User: The target is the bacterial EndoU nuclease domain-containing protein from Paenibacillus yonginensis: MEAKILEGQRKAPKNELIGGHSPSINNANDNFAVEVLSTNADGTKNVVFTKQFPDGNISKLKKSTLFPDSWSDDQILKSITDVGNTPAISTRLRDGATWHRATINGVEIDVIKVGDDVTSGYPTGTINASRPSGF

The starting binder is a nanobody: QVQLQESGGGSVQAGGSLRLSCVASGSGIITYLMDWYRQAPGKQRELVAGITRGGIISYGDFVKGRFTISRDNAKNTVYLQMDSLKPEDTAVYYCAADVRTRSGRIDEYWGHGTQVTVSS

This is the structural model for those sequences.
């Protein structure tokens, strides 16, 4: 789960990615090719990137919003945990997943949980962003 | 105000080639990610290829080297060279693009599609 949120996870057997929100996703990292589309007022960045997998395959292009460059991976994971501990805003009927949202250090963060397990955590890129799909 | 227009579709025999083009038009626009999708009757729309303004490229698994995406940033145009066409490539091909307008916002726009028909 941490690697999914931070660097993205391959959706085997396909080369699609899920997640990937750490500022460690940048062109100095040999596993990534990244293009920055814009920088948001909260310091988050909208990007399009590919990831190279250990087998040499290259992921499909993934749009993502990255946490600000100043945020460490530990800060990201702690913030996601803290947001996931707030009361759920909504519950998805299909699987009972819960949606949580809070702003930490000026960054609005969405967290999706199934039971006690965080399955997704990402910055929204703006305050009062639209509801995630299914919620 | 922003419009995407595909062209270059048509009918060809299996083994043939087609070159699709898509032009984004609008006053003062900048195009970023540009994609080709396709949709055959009764099937879900699927990504064919994508290219960023800086030239980062990806292809759908079914392409297997048969198609080549490229772009001309000065013309806000994306191309899809399709070689070694098969009947299963028959679909409507759609262009999609992330476009920045004078407002400074980047929004996603879609073209109306162009039919590609590959006969055996």
């Amino acid at each position: 789960m941490e690697a999914k949120i931070l660097e993205g996870q391959r959706k085997a057997p396909k080369n699609e990615l899920i997640g990937g929100h750490s500022p460690s996703i940048n062109n100095a990292n040999d596993n990534f090719a990244v293009e920055v589309l814009s920088t948001n007022a909260d310091g988050t960045k909208n990007v399009v990137f590919t990831k190279q997998f250990p087998d040499g395959n290259i992921s499909k292009l993934k749009k993502s919003t990255l946490f600000p460059d100043s945020w460490s991976d530990d800060q990201i994971l702690k913030s996601i945990t803290d947001v996931g501990n707030t009361p759920a805003i909504s519950t998805r009927l299909r699987d009972g997943a819960t949606w949580h949202r809070a702003t930490i250090n000026g960054v609005e963060i969405d967290v999706i949980k199934v039971g006690d397990d965080v399955t997704s955590g990402y910055p929204t890129g703006t305050i009062n962003a639209s509801r995630p799909s299914g919620f | 105000q922003v419009q995407l227009q595909e062209s270059g579709g048509g009918s060809v025999q299996a083994g043939g080639s087609l070159r699709l083009s898509c032009v984004a038009s609008g006053s003062g626009i900048i195009t970023y990610l540009m994609d080709w999708y396709r949709q055959a009757p009764g099937k879900q729309r699927e990504l064919v290829a994508g290219i960023t303004r800086g030239g980062i490229i990806s292809y759908g698994d079914f392409v297997k080297g048969r198609f080549t995406i490229s772009r001309d940033n000065a013309k806000n145009t994306v191309y899809l060279q399709m070689d070694s066409l098969k009947p299963e490539d028959t679909a409507v091909y759609y262009c999609a693009a992330d476009v920045r307008t004078r407002s400074g916002r980047i929004d996603e726009y879609w073209g109306h599609g162009t039919q590609v028909t590959v006969s055996s």

Where do they meet?

Expert: On target strands bearing Ala33, Val34, Glu35, Leu37, Val48 and Lys63, and a loop bearing Lys60 and Leu61. The nanobody's CDR2 loop supplies most of the contact, helped by CDR1 and CDR3. All structures and binding outcomes here are computed, not measured. Numbering runs sequentially along each chain, without an antibody scheme.

User: Call the best design so far the template. Would leucine in place of the binder's Ser58 be a gain or a loss for binding?

Expert: A large predicted loss. Ser58, in CDR2, rests against target Lys60 and Leu61 and hydrogen-bonds to the Leu61 backbone. Leucine is bulkier and has no hydroxyl, so it probably fits this loop poorly. The variant has no reliable pose, leaving its contacts unknown.

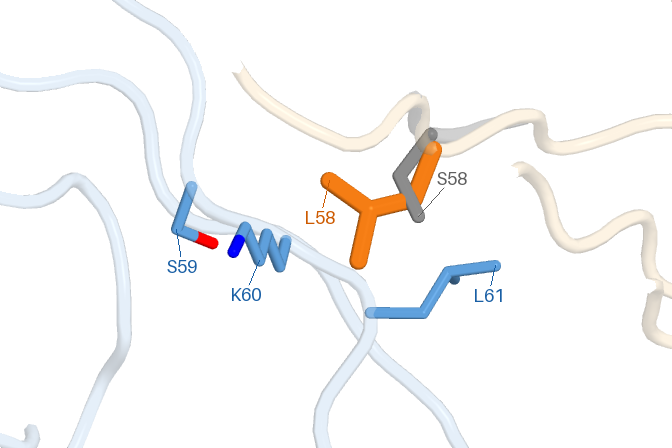
Leucine (orange) in place of Ser58 (gray), overlaid on the earlier pose, with target Ser59, Lys60 and Leu61 (blue). The close-ups each come from a single predicted structure, whose polar contacts are dashed; the text goes by what most predictions agree on, which may be fewer bonds.

User: Does asparagine in place of Arg53, with tyrosine in place of Ile56, at least match the template?

Expert: No, it is predicted to fall far short. In CDR2, Arg53 makes a backbone hydrogen bond to target Glu35, while Ile56 lies against target Ala33, Val34 and Leu61. The variant cannot be placed with confidence. Tyrosine may crowd that hydrophobic patch, but this round cannot separate the replacements.

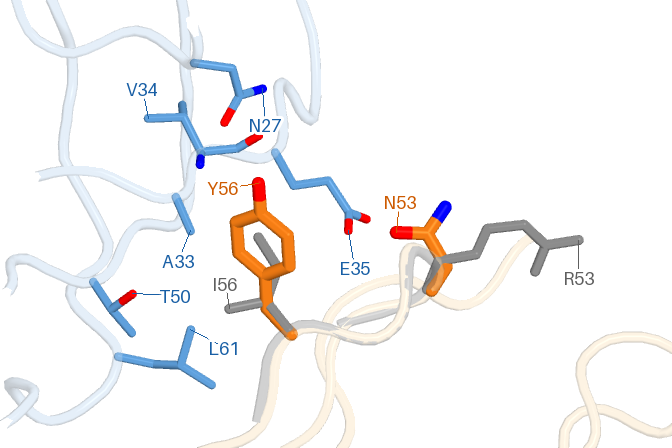
Asparagine in place of Arg53 and tyrosine in place of Ile56, overlaid on the earlier pose, with target Ala33, Val34, Glu35 and Leu61.

User: Is histidine in place of Tyr59 bad news for binding?

Expert: Yes, predicted binding suffers badly. This CDR2 tyrosine only grazes target Lys60, and the variant has no dependable pose. So slight a contact does not explain the loss.

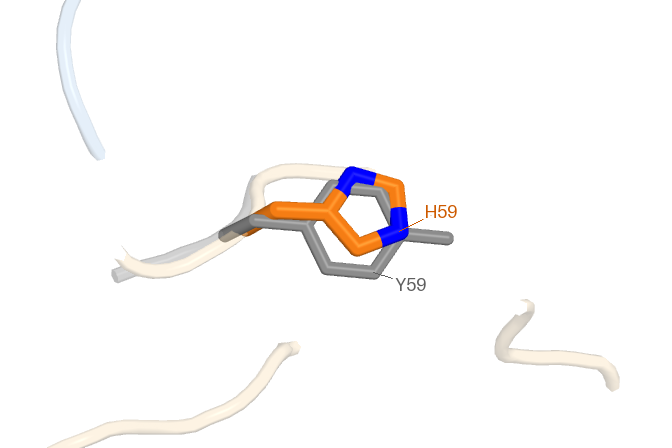
Histidine in place of Tyr59, with no target residue near enough to draw.

User: What happens with tyrosine in place of Arg53 and alanine in place of Gly54?

Expert: Predicted binding stays about level, and the template is unchanged. Both CDR2 positions keep their backbone hydrogen bonds to target Glu35, which may be why these new side chains are tolerated. Binder Ile106 also gains contact with target Leu37, without evident benefit.

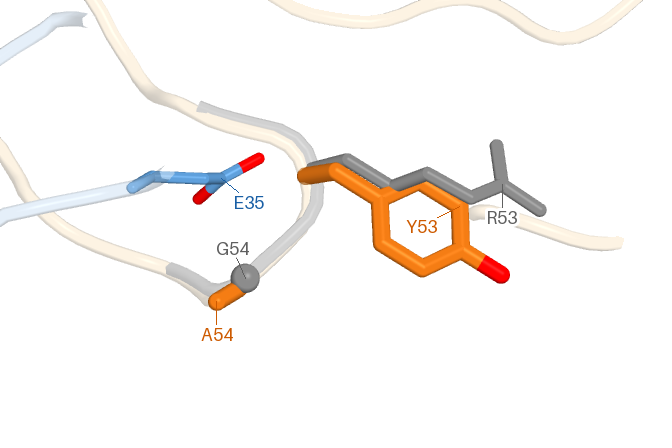
Tyrosine in place of Arg53 and alanine in place of Gly54, with target Glu35.

User: Would phenylalanine in place of Ile56, plus tyrosine in place of Ser58, hurt the binder's grip?

Expert: Yes, it is expected to weaken sharply. The original residues flank target Leu61, and no convincing pose emerges with rings there. Excess bulk and the loss of serine's hydrogen bond are plausible causes, though either replacement could be responsible.

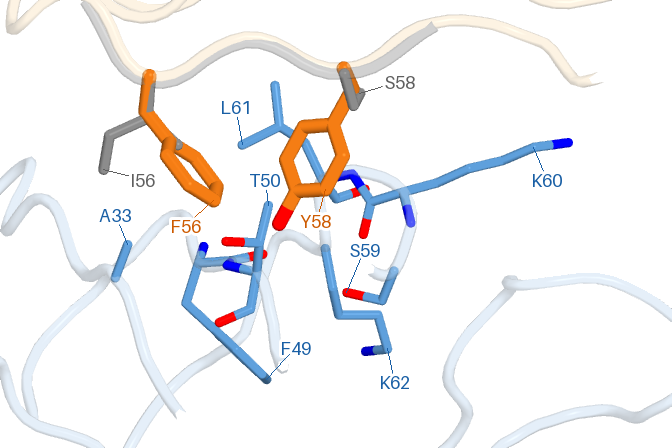
Phenylalanine in place of Ile56 and tyrosine in place of Ser58, overlaid on the earlier pose, with target Ala33, Lys60 and Leu61.

User: Is leucine in place of Gly50 a gain or a loss?

Expert: A heavy loss, as modelled. Gly50, in CDR2, just brushes target Leu61. The variant's placement is uncertain, but there may be no room for a branched side chain where glycine has only a hydrogen.

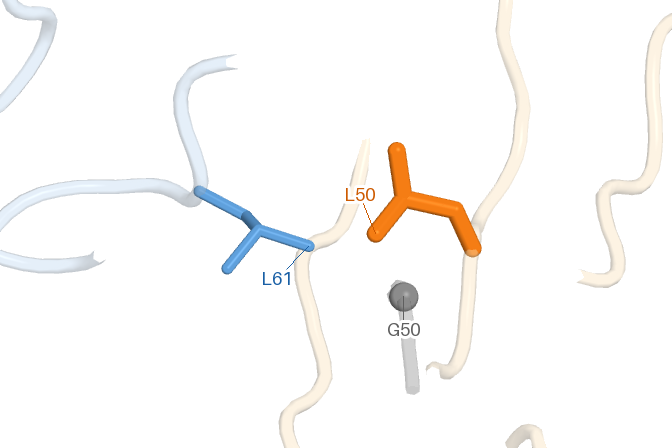
Leucine in place of Gly50, with target Leu61.

User: I need something at least as good as the template. Does phenylalanine in place of Ser58 clear that bar?

Expert: No, it is predicted to miss by a wide margin, with no reliable pose. Like leucine, phenylalanine brings bulk and no hydroxyl, which suggests that the backbone of target Leu61 suits a small polar neighbour.

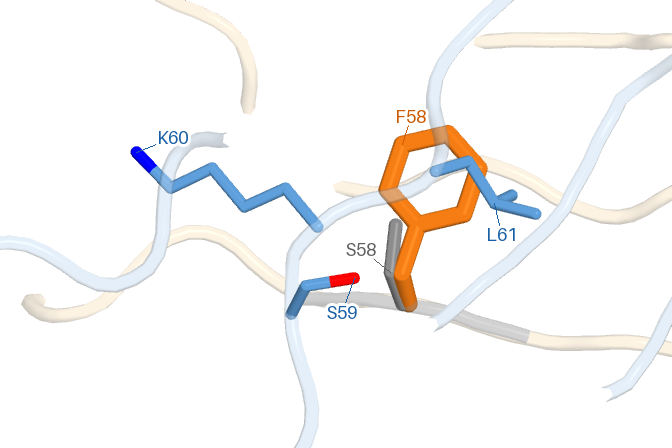
Phenylalanine in place of Ser58, overlaid on the earlier pose, with target Ser59, Lys60 and Leu61.

User: Frankly, is tyrosine in place of Thr52, with lysine in place of Arg100, bad news?

Expert: Yes, computed binding suffers greatly. Thr52, in CDR2, hydrogen-bonds to target Glu35 and nestles among that residue, Val48 and Leu61. Arg100, in CDR3, hardly reaches target Leu37. The variant's contacts are unresolved. A ring crowding threonine's space seems the likelier cause, but neither replacement is tested alone.

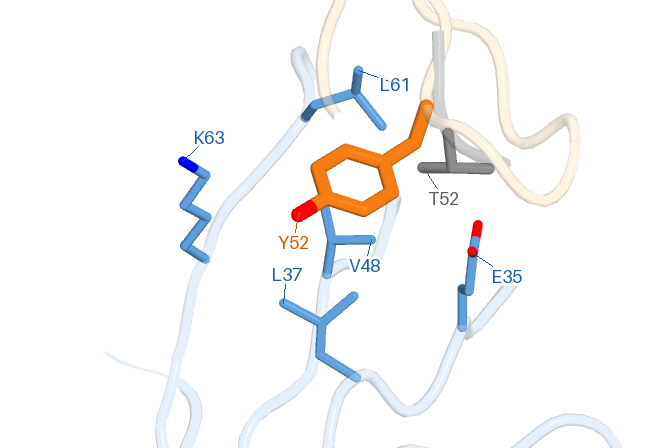
Tyrosine in place of Thr52, with target Glu35, Val48 and Leu61.

User: Suppose asparagine goes in place of Gly55 and phenylalanine in place of Asp98. What happens?

Expert: Predicted binding drops steeply, and no trustworthy pose remains. Gly55, in CDR2, only skims target Glu35, whereas Asp98, in CDR3, forms a salt bridge with target Lys63. Phenylalanine cannot pair with that charge, a plausible cause, although losing the glycine may matter too.

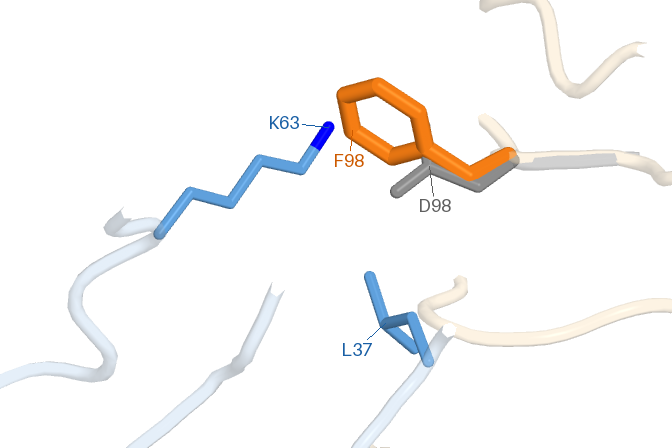
Phenylalanine in place of Asp98, overlaid on the earlier pose, with target Leu37 and Lys63.

User: Would leucine in place of Ser58, with aspartate in place of Glu108, hurt the grip?

Expert: Yes, the modelled grip is far weaker and the pose uncertain. Glu108, in CDR3, has only marginal contact with target Lys63. Leucine at 58 already does poorly alone, so it could account for the result, and the shorter acid offers no rescue.

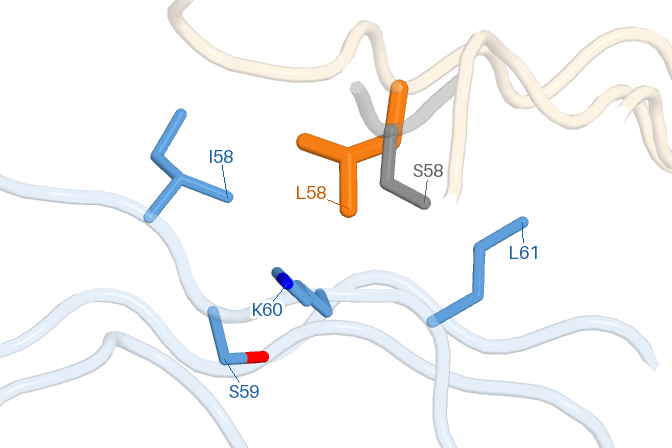
Leucine in place of Ser58, with target Ile58, Ser59, Lys60 and Leu61.

User: Would leucine in place of both Ile56 and Arg100 be a gain or a loss?

Expert: A predicted gain, and both replacements enter the template. Leu56 meets target Ala33, Val34 and Leu61, as isoleucine does. Leu100 has no lasting target contact, where arginine grazes Leu37. Leucine's different branching may suit the hydrophobic patch at 56, but this round cannot assign the credit.

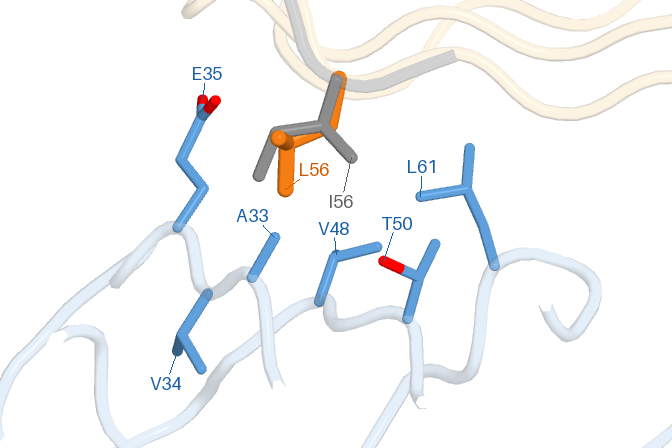
Leucine in place of Ile56, with target Ala33, Val34 and Leu61.

User: Does lysine in place of Tyr32 at least match this template?

Expert: Yes, it is predicted to surpass it, and is carried forward. This CDR1 position keeps its contact with target Leu37 and adds a hydrogen bond to the backbone of target Val36. Lysine's flexible carbon chain can lie along a nonpolar surface while its amine reaches a carbonyl, which may explain the gain.

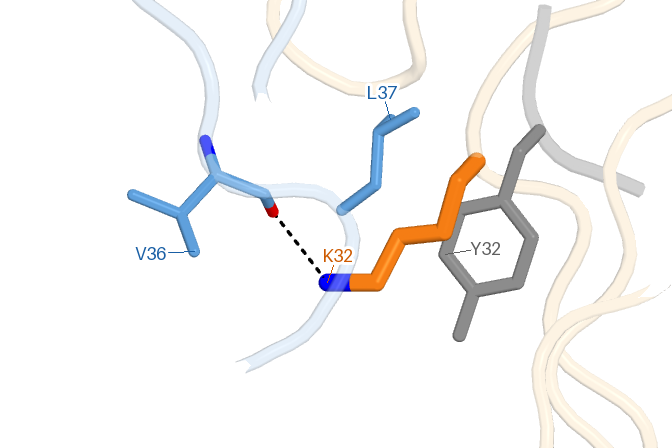
Lysine in place of Tyr32, with target Val36 and Leu37.

User: Is leucine in place of Ile106 bad news?

Expert: No, good news: predicted binding rises, and Leu106 joins the template. This CDR3 position sits against target Leu37 and Ser38 both before and after. The contacts alone do not explain the gain, though leucine's shape may fit more closely.

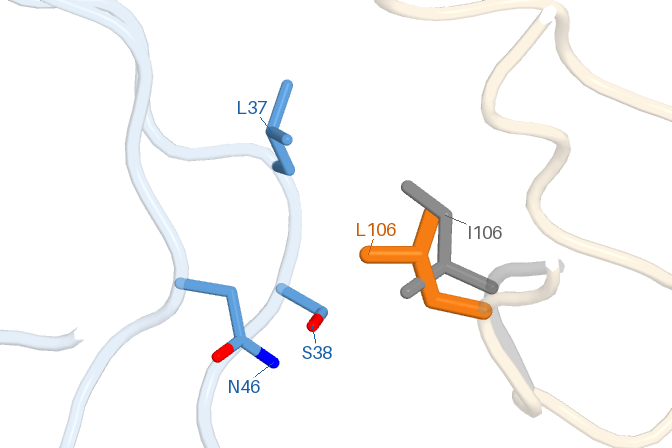
Leucine in place of Ile106, with target Leu37, Ser38 and Asn46.

User: What happens to binding with tryptophan in place of the binder's Leu33?

Expert: It is predicted to fall sharply, so leucine stays. Leu33, in CDR1, now leans on target Val48 and Lys63. The variant finds no convincing pose, perhaps because the broad indole ring overfills that space.

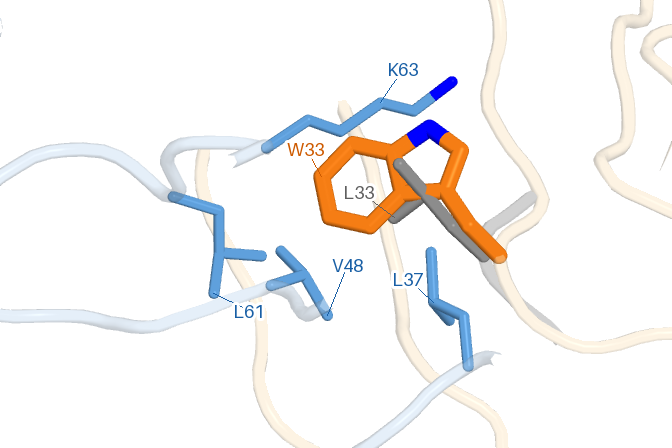
Tryptophan in place of Leu33, with target Leu37, Val48, Leu61 and Lys63.

User: Would isoleucine back in place of Leu56 hurt the grip?

Expert: Yes, it is expected to weaken, so the template keeps leucine. Leu56 by now touches target Ala33 and Val34. Isoleucine touches these and Leu61 too, but binder Leu33 loses its contact with target Val48. This round isolates a preference for leucine in the current template, possibly because branching here affects how neighbouring residues settle.

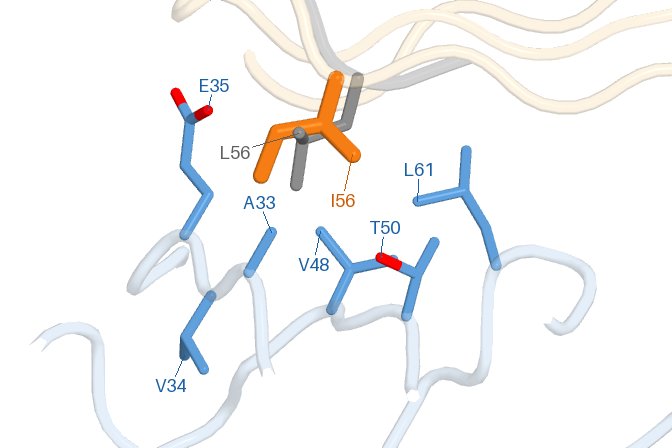
Isoleucine in place of Leu56, with target Ala33, Val34, Val48 and Leu61.

User: Which design is best overall?

Expert: The one carrying Lys32, Leu56, Leu100 and Leu106: QVQLQESGGGSVQAGGSLRLSCVASGSGIITKLMDWYRQAPGKQRELVAGITRGGLISYGDFVKGRFTISRDNAKNTVYLQMDSLKPEDTAVYYCAADVLTRSGRLDEYWGHGTQVTVSS

It is predicted to bind far better than the starting nanobody, and its interface is modelled with confidence.

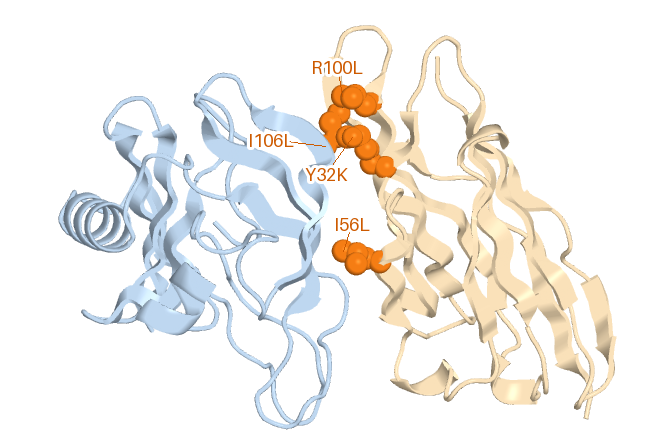
The whole final complex, target pale blue and binder pale orange, with side chains that differ from the start as orange spheres.

User: What does this target want from a binder?

Expert: The predictions favor small polar side chains at the heart of CDR2: Thr52 bonding to target Glu35, and Ser58 to the backbone of target Leu61. Binder positions 53 and 54 hold Glu35 through their backbone and tolerate some change.

Around these, they favor aliphatic packing, with binder Leu33 on target Val48 and Lys63, Leu56 on target Ala33 and Val34, and Leu106 on target Leu37 and Ser38. Lysine is preferred over tyrosine at binder position 32, beside target Leu37, although its hydrogen bond to Val36 is absent from the final model. Binder Leu100 has no demonstrated benefit of its own.

Acids complement the target's lysines. In the final model, binder Asp98 and Glu108 form salt bridges with target Lys63, and framework Asp61 with target Lys60.

The predictions argue against bulky replacements at binder positions 33, 50 and 58, and histidine at 59. Aromatic rings at 52, 56 and 98 also look unfavorable, though they appear only alongside other replacements. Overall, they favor keeping the polar contacts and refining side-chain shape without adding bulk.